Nanobody design against a Micromonosporaceae carrier domain-containing protein

The target, a carrier domain-containing protein from Micromonosporaceae: MERAELRRRVATLIAQATDGAVPANAALAGAEPLHDLGLDSLGWLRLIDAVEAAHEVDLDLGGTDLRRITVEHIVDMLANPPQP

The starting nanobody, numbered sequentially along its chain: EVQLVESGGGLVEAGGSLRLSCVASGLTLSNYALAWFRQVPGQEREFVSHISRIRGRTYYADSVKGRFTISRDNAKNAMYLQMNELKPDDTAVYYCAASSAGFGRVRDPGYYDFWGQGTQVTVSS

Here is the predicted structure of the unmutated complex.
Amino acid sequence: MERAELRRRVATLIAQATDGAVPANAALAGAEPLHDLGLDSLGWLRLIDAVEAAHEVDLDLGGTDLRRITVEHIVDMLANPPQP
Amino acid sequence: EVQLVESGGGLVEAGGSLRLSCVASGLTLSNYALAWFRQVPGQEREFVSHISRIRGRTYYADSVKGRFTISRDNAKNAMYLQMNELKPDDTAVYYCAASSAGFGRVRDPGYYDFWGQGTQVTVSS
């Protein structure tokens, strides 16, 4: 999957997870942390759930400072999954 | 020092049930995403099921969906696979696996860091 298409899909999932409070175009436009765009705790749970379902991945951010996570961080993880 | 040990395999007639167990030493399984894979000699390991670390999200191979159930018991440091309505095509060595990676594709054997030795399941027709 092309990286630009992956980014658009992630941005759509973000908009869905927040019921539009973080619109897809806002997610695409910025390198800003998603927390600063308004992604709250419920939004994060819904986003992680949606990403895991759509991509059949395990996305465990429990030890991560979510205040620093951007759209590009999620796209990078999906495009370049960790190798053993 | 790190070991995953499967048990509960055996010979069973088609339509029967088995419950596989995976018990860990040297690991606390609540810190890991967990999976079952299976392998028929001469073939690559096949994904069977996965359970995520925090939310307990489960995934199943299409061939086992509705018949197999993965679960974990953190108090016993164990994972289970309940296998119902077994078919001859389910005959394989079953492996438990664990991942500390925090991110990865659940069906990819490369996502998992630790593996058991396997337990044989044989389903007769």

All structures and binding changes here are computed by a model, and none is measured.

If R105Y is built into the binder, the target is predicted to find it a tighter partner. Arg105, in CDR3, hydrogen-bonds to the backbone of the target's His55 and Leu78. Tyrosine keeps the Leu78 bond and lays its ring against His55, Val57, Leu78 and Pro81. This largely nonpolar patch probably suits an aromatic ring better than a charged group. The variant becomes the working design.

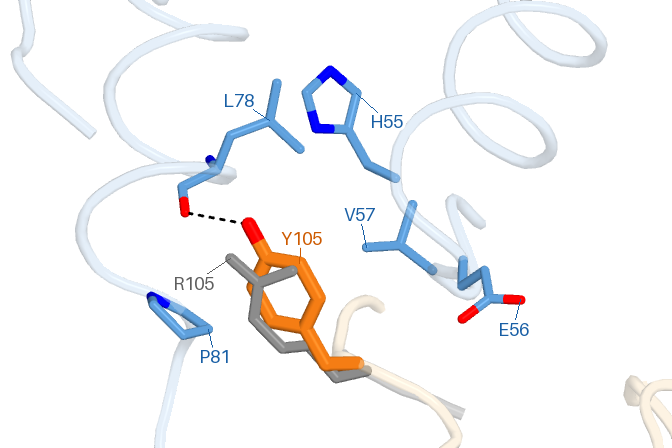
R105Y beside the target's His55, Val57, Leu78 and Pro81, with the old side chain gray, the new one orange and target residues blue. Only one of the repeated predictions is pictured each time, with dashes for its possible hydrogen bonds; the description keeps to bonds found in a majority of the models.

The next step pairs S52N with S99R, and the model classes it as affinity-reducing. In CDR2, Ser52 only grazes the target's Asp58, whereas asparagine hydrogen-bonds to both Glu52 and Asp58. Position 99 in CDR3 has no stable contact as serine or arginine. Elsewhere, the binder's Arg55 loses a bond to the target's Leu59 backbone and Arg107 loses its packing on Glu56, which may outweigh the new bonds. The pair is set aside.

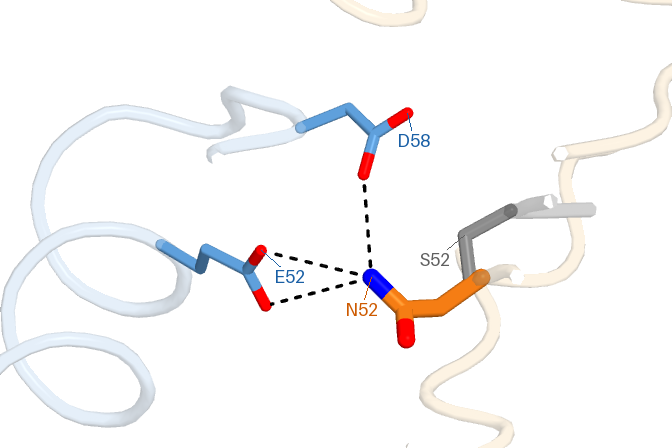
S52N with the target's Glu52 and Asp58.

The binder bearing S52N, S99R and F103I outperforms the working design by a wide margin in the prediction. Asn52 makes the same bonds as in the previous step, and Arg99 now rests on the target's Pro84. Phe103 spreads across the target's Val57, Leu59, Met77, Leu78, Pro81 and Pro82, while isoleucine meets just Leu59, Met77 and Pro82. Only F103I separates this variant from the previous one, so it accounts for the turnaround in this background. A compact, branched side chain may seat more comfortably in this hydrophobic spot. All three changes are kept.

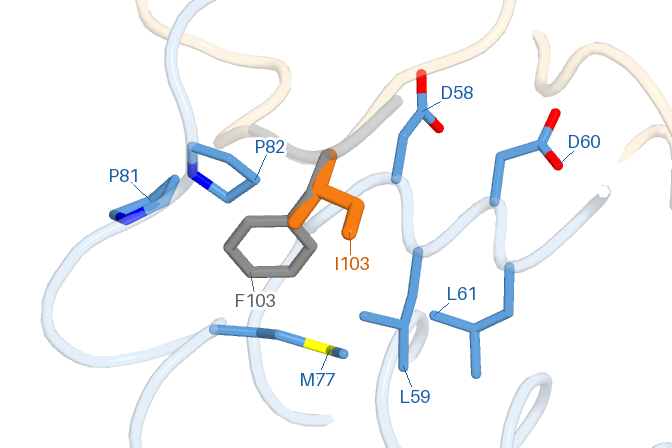
F103I among target residues including Leu59, Met77, Pro81 and Pro82.

Two changes follow, I54T and G102S, and the computed outcome is improved binding. Binder position 54 merely brushes the target's Asp60, before and after. Ser102 preserves glycine's backbone-to-backbone hydrogen bond with Asp60 and adds side-chain packing there. Small polar residues plausibly suit the surroundings of this carboxylate, though neither change is tested alone. Both join the working design.

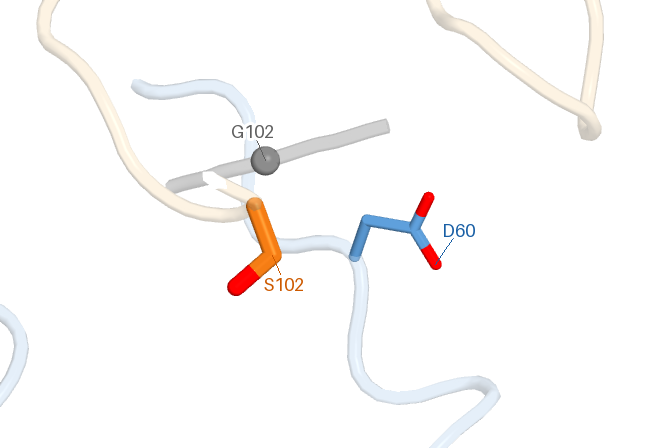
G102S next to the target's Asp60.

With R55A, R57N and S102R, predicted affinity is much lower. In the working design, Arg55 forms salt bridges with the target's Glu52 and Asp58, and Arg57 with Asp49 and Glu52, while Ser102 sits against Asp60. The model cannot place the variant with confidence, so its contacts are unknown. Taking two positive charges away from an acidic surface is a likely cause, but the bulk added at 102 could contribute. The changes are dropped.

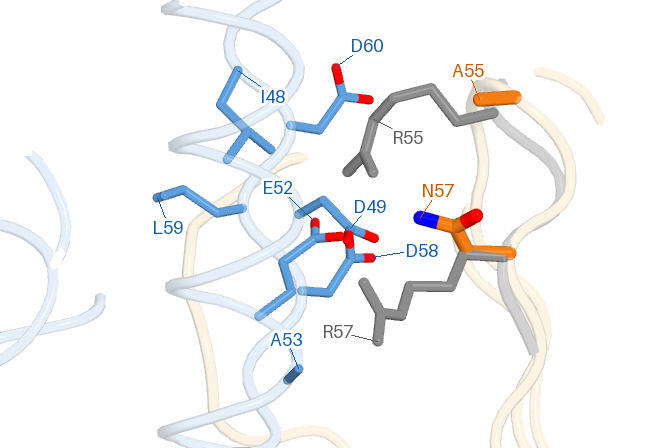
R57N and R55A, with the variant laid onto the earlier design's pose, near the target's Asp49, Glu52 and Asp58.

Under R55K and R107A, modelled binding is far worse. Again no reliable pose emerges. Lysine retains the charge of the binder's Arg55 but lacks the broad guanidinium group that can serve several partners at once. Alanine cannot reproduce Arg107's salt bridge and packing with the target's Glu56. Either loss could be responsible, and both arginines stay.

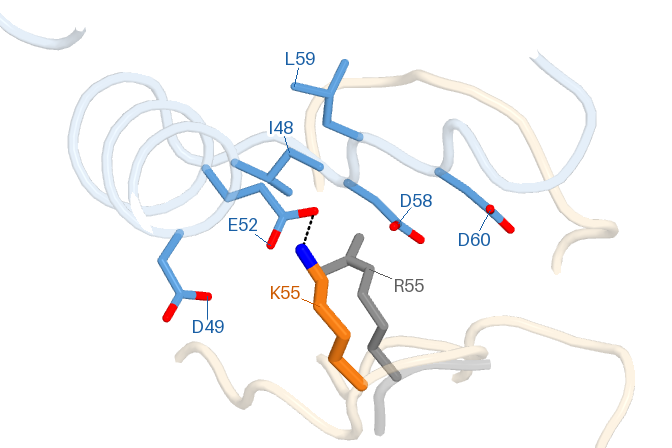
R55K with nearby target residues, including Glu52, Asp58 and Leu59.

Given A101S, Y105R and G110P, the target is expected to find the binder a much looser partner. Ser101 loses alanine's faint contact with the target's Pro82, and Pro110, like the glycine before it, hardly reaches the target's tail. Arg105 holds only Pro81, giving up tyrosine's contacts with His55, Val57 and the Leu78 backbone. That agrees with the first step, although proline may also strain the loop. The working design stands.

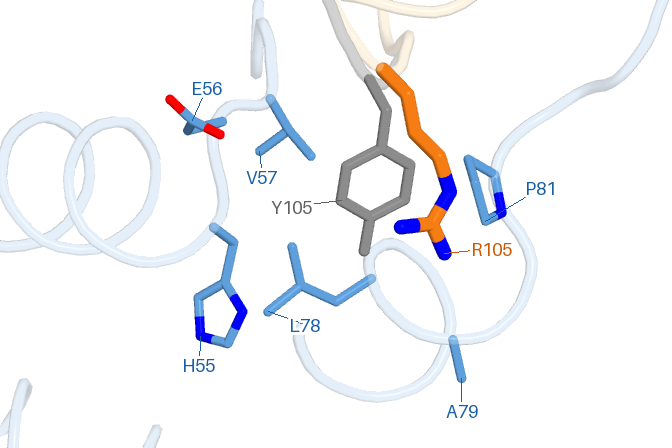
Y105R facing the target's His55, Val57, Leu78 and Pro81.

The combination of S102T and Y111G is classed by the model as affinity-enhancing. Thr102 keeps serine's backbone bond and packing with the target's Asp60. Tyr111 lies on the target's Pro81, Pro82 and Gln83, and glycine leaves only a light touch on Gln83 and Pro84, while the binder's Asp108 gains a hydrogen bond to Gln83. Removing the ring may let CDR3 settle differently against the tail, but the contacts do not show which change helps. Both are carried forward.

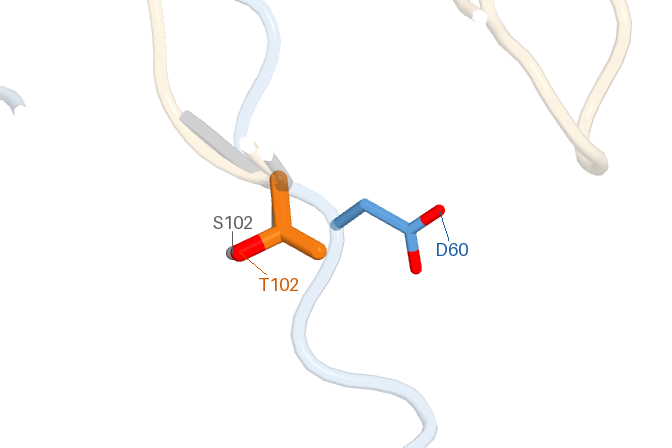
S102T beside the target's Asp60.

The binder carrying R99F is predicted to perform about like the working design. By now Arg99 packs against the target's Asp58 and forms a salt bridge with it. Phenylalanine keeps only the packing. Around it, the binder's His50 and Asn52 gain hydrogen bonds and Arg55 loses its salt bridges. The charge at 99 thus appears dispensable, perhaps because neighbors compensate. With no gain, Arg99 remains.

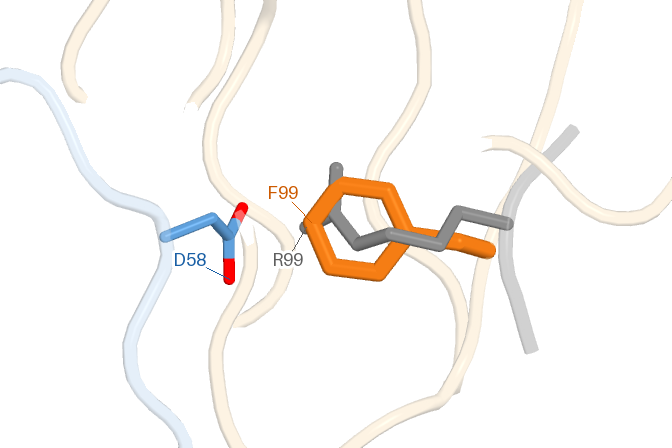
R99F against the target's Asp58.

The binder next receives R99I and G110Q, and the computed result is a steep decline in binding. Unlike arginine or phenylalanine, Ile99 makes no lasting contact with the target's Asp58, and the binder's His50, Asn52 and Arg55 also lose contacts with that residue. Gln110 skims the target's Gln83 and Pro84 just as glycine does. Isoleucine may lack the reach, or the loop may need glycine's flexibility at 110. Neither change is kept.

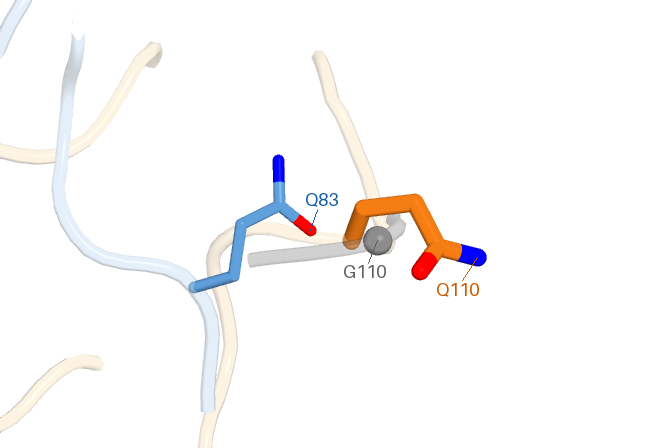
G110Q near the target's Gln83.

The affinity predicted for the T54N, Y59F and V106A variant is about the same as the working design's. Asn54 gains a hydrogen bond to the target's Asp60, which threonine hardly reaches. Phe59 loses tyrosine's bonds to the backbone of the target's Glu52 and Val57, but its ring packs on Glu52 and Glu56. Ala106 gives up valine's packing on Glu56 and Val57 while keeping the backbone bond to Glu56. Gains and losses may cancel, and the working design is unchanged.

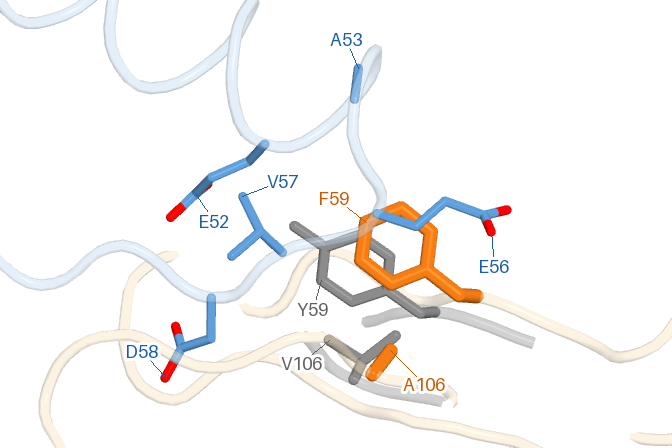
Y59F and V106A with the target's Glu52, Glu56 and Val57.

Under Y59A alone, predicted binding is worse. Alanine loses both tyrosine's hydrogen bonds and its packing on the target's Glu56, and the binder's Asn52 and Arg55 let go of Asp58. Since phenylalanine is tolerated in the previous step, the ring probably matters more than the hydroxyl, perhaps partly by bracing its CDR2 neighbors. Tyr59 stays.

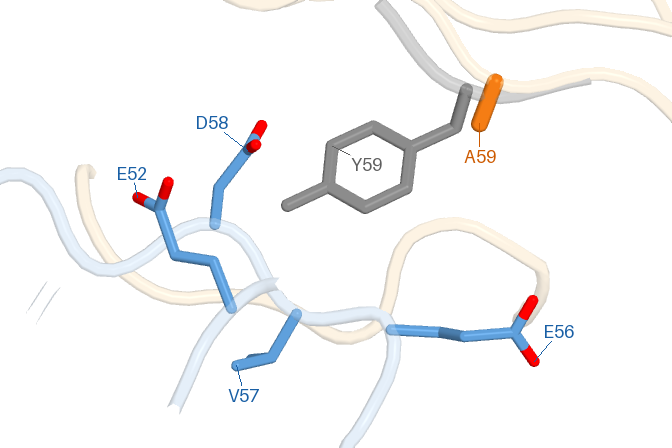
Y59A opposite the target's Glu52, Glu56, Val57 and Asp58.

If R53S and G104L are introduced, the model expects a far weaker partner for the target. Ser53 cannot replace arginine's salt bridge to the target's Asp60. Leu104 keeps glycine's backbone bond to Asp58 but gains no packing for its bulk, and the binder's Arg55, Arg99 and Thr102 each lose a contact with Asp58 or Asp60. Lost charge and crowding are both plausible explanations. The pair is discarded.

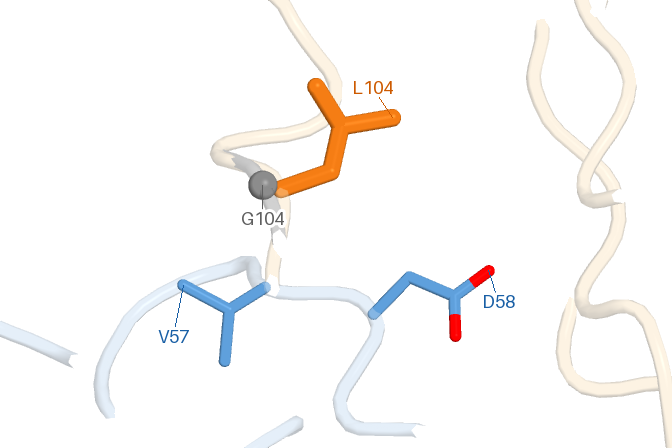
G104L beside the target's Val57 and Asp58.

T102Y with V106N falls in the strongly affinity-reducing class in the prediction. Tyr102 keeps threonine's contacts with the target's Asp60, and Asn106 keeps valine's with Glu56 and Val57, even adding a bond to the Glu56 backbone. These local contacts do not explain the drop. The binder's Arg55 does lose its hold on the target's Asp58 and Leu59, which may reflect a wider disturbance. The working design is retained.

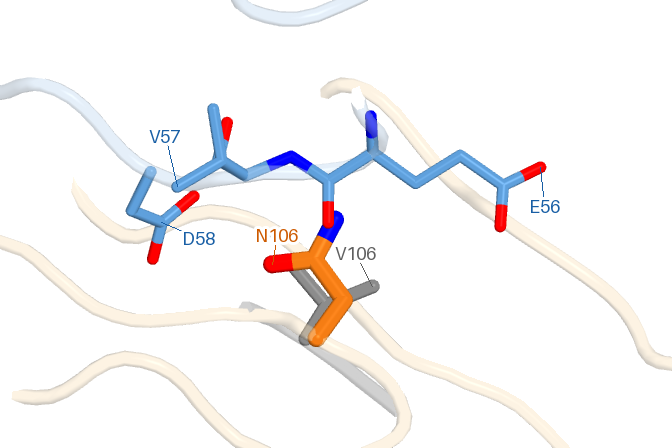
V106N with the target's Glu56, Val57 and Asp58.

The binder bearing R57V, T102I and I103F is predicted to underperform the working design. Val57 in the binder loses all of arginine's contacts with the target's Asp49, Glu52 and Ala53. Ile102 meets Asp60 as threonine does, and Phe103 regains its broad footprint across the hydrophobic patch. The lost salt bridges are a likely cost, and the return to phenylalanine undoes an earlier favorable change, but their shares cannot be separated. None is adopted.

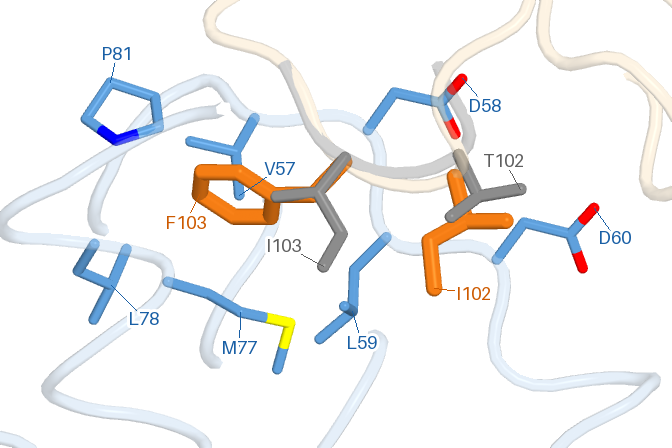
I103F and T102I with target residues including Leu59, Asp60, Met77 and Leu78.

A step combining N52S, V106P and D108N brings a large decline in computed binding. Ser52 loses asparagine's hydrogen bond and packing with the target's Asp58, and Asn108 trades aspartate's bond to Gln83 for contact with Pro84. Proline has no backbone NH to donate, and Pro106 loses the main-chain bond to the target's Glu56 that valine, alanine and asparagine all keep. That break is a plausible cause, though it is not isolated. These changes are rejected.

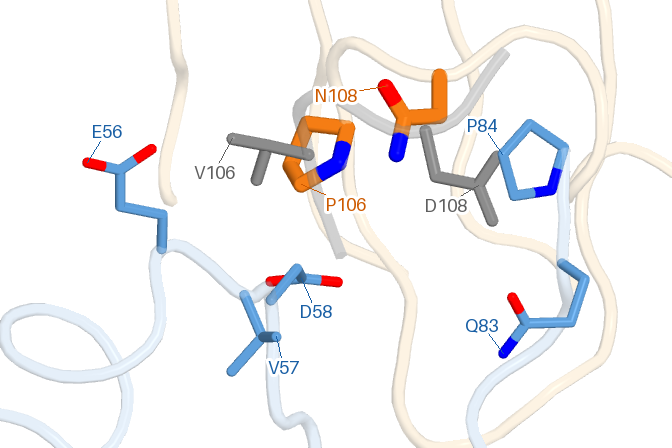
V106P and D108N with the target's Glu56, Val57, Asp58, Gln83 and Pro84.

The best design overall is the one completed by S102T and Y111G: EVQLVESGGGLVEAGGSLRLSCVASGLTLSNYALAWFRQVPGQEREFVSHINRTRGRTYYADSVKGRFTISRDNAKNAMYLQMNELKPDDTAVYYCAARSATIGYVRDPGGYDFWGQGTQVTVSS

It differs from the start by S52N, I54T, S99R, G102T, F103I, R105Y and Y111G. It is predicted to bind far better, with a confidently modelled interface.

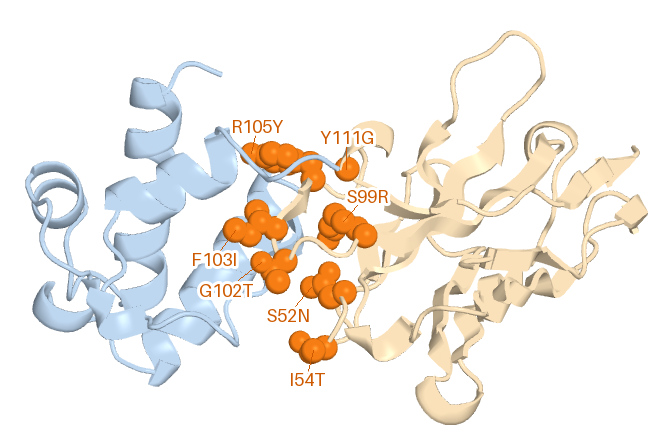
The whole final complex, with the target pale blue, the binder pale orange and side chains that differ from the start as orange spheres.

The predictions favor a binder that pairs its CDR3 backbone with the edge of the target's strand, with positions 102, 104 and 106 bonding to Asp60, Asp58 and Glu56. Threonine, glycine and valine, respectively, serve there. Bulky residues at 102 or 104 and proline at 106 appear only in poorer variants. On the hydrophobic patch, the clearest preferences are isoleucine at 103, against the target's Leu59 and Met77, and tyrosine at 105, against His55, Val57, Leu78 and Pro81.

The target's acidic Asp49, Glu52, Glu56, Asp58 and Asp60 are best met, in these models, by the binder's arginines at 53, 55, 57 and 107. Every variant lacking one is predicted to bind worse, although each carries other changes too. The predictions also favor an aromatic ring at 59, accept arginine or phenylalanine at 99, and give reason for caution about replacing Gly110. Extra contacts alone are a poor guide, since the side chain preferred at 103 touches less of the target than the one it replaces.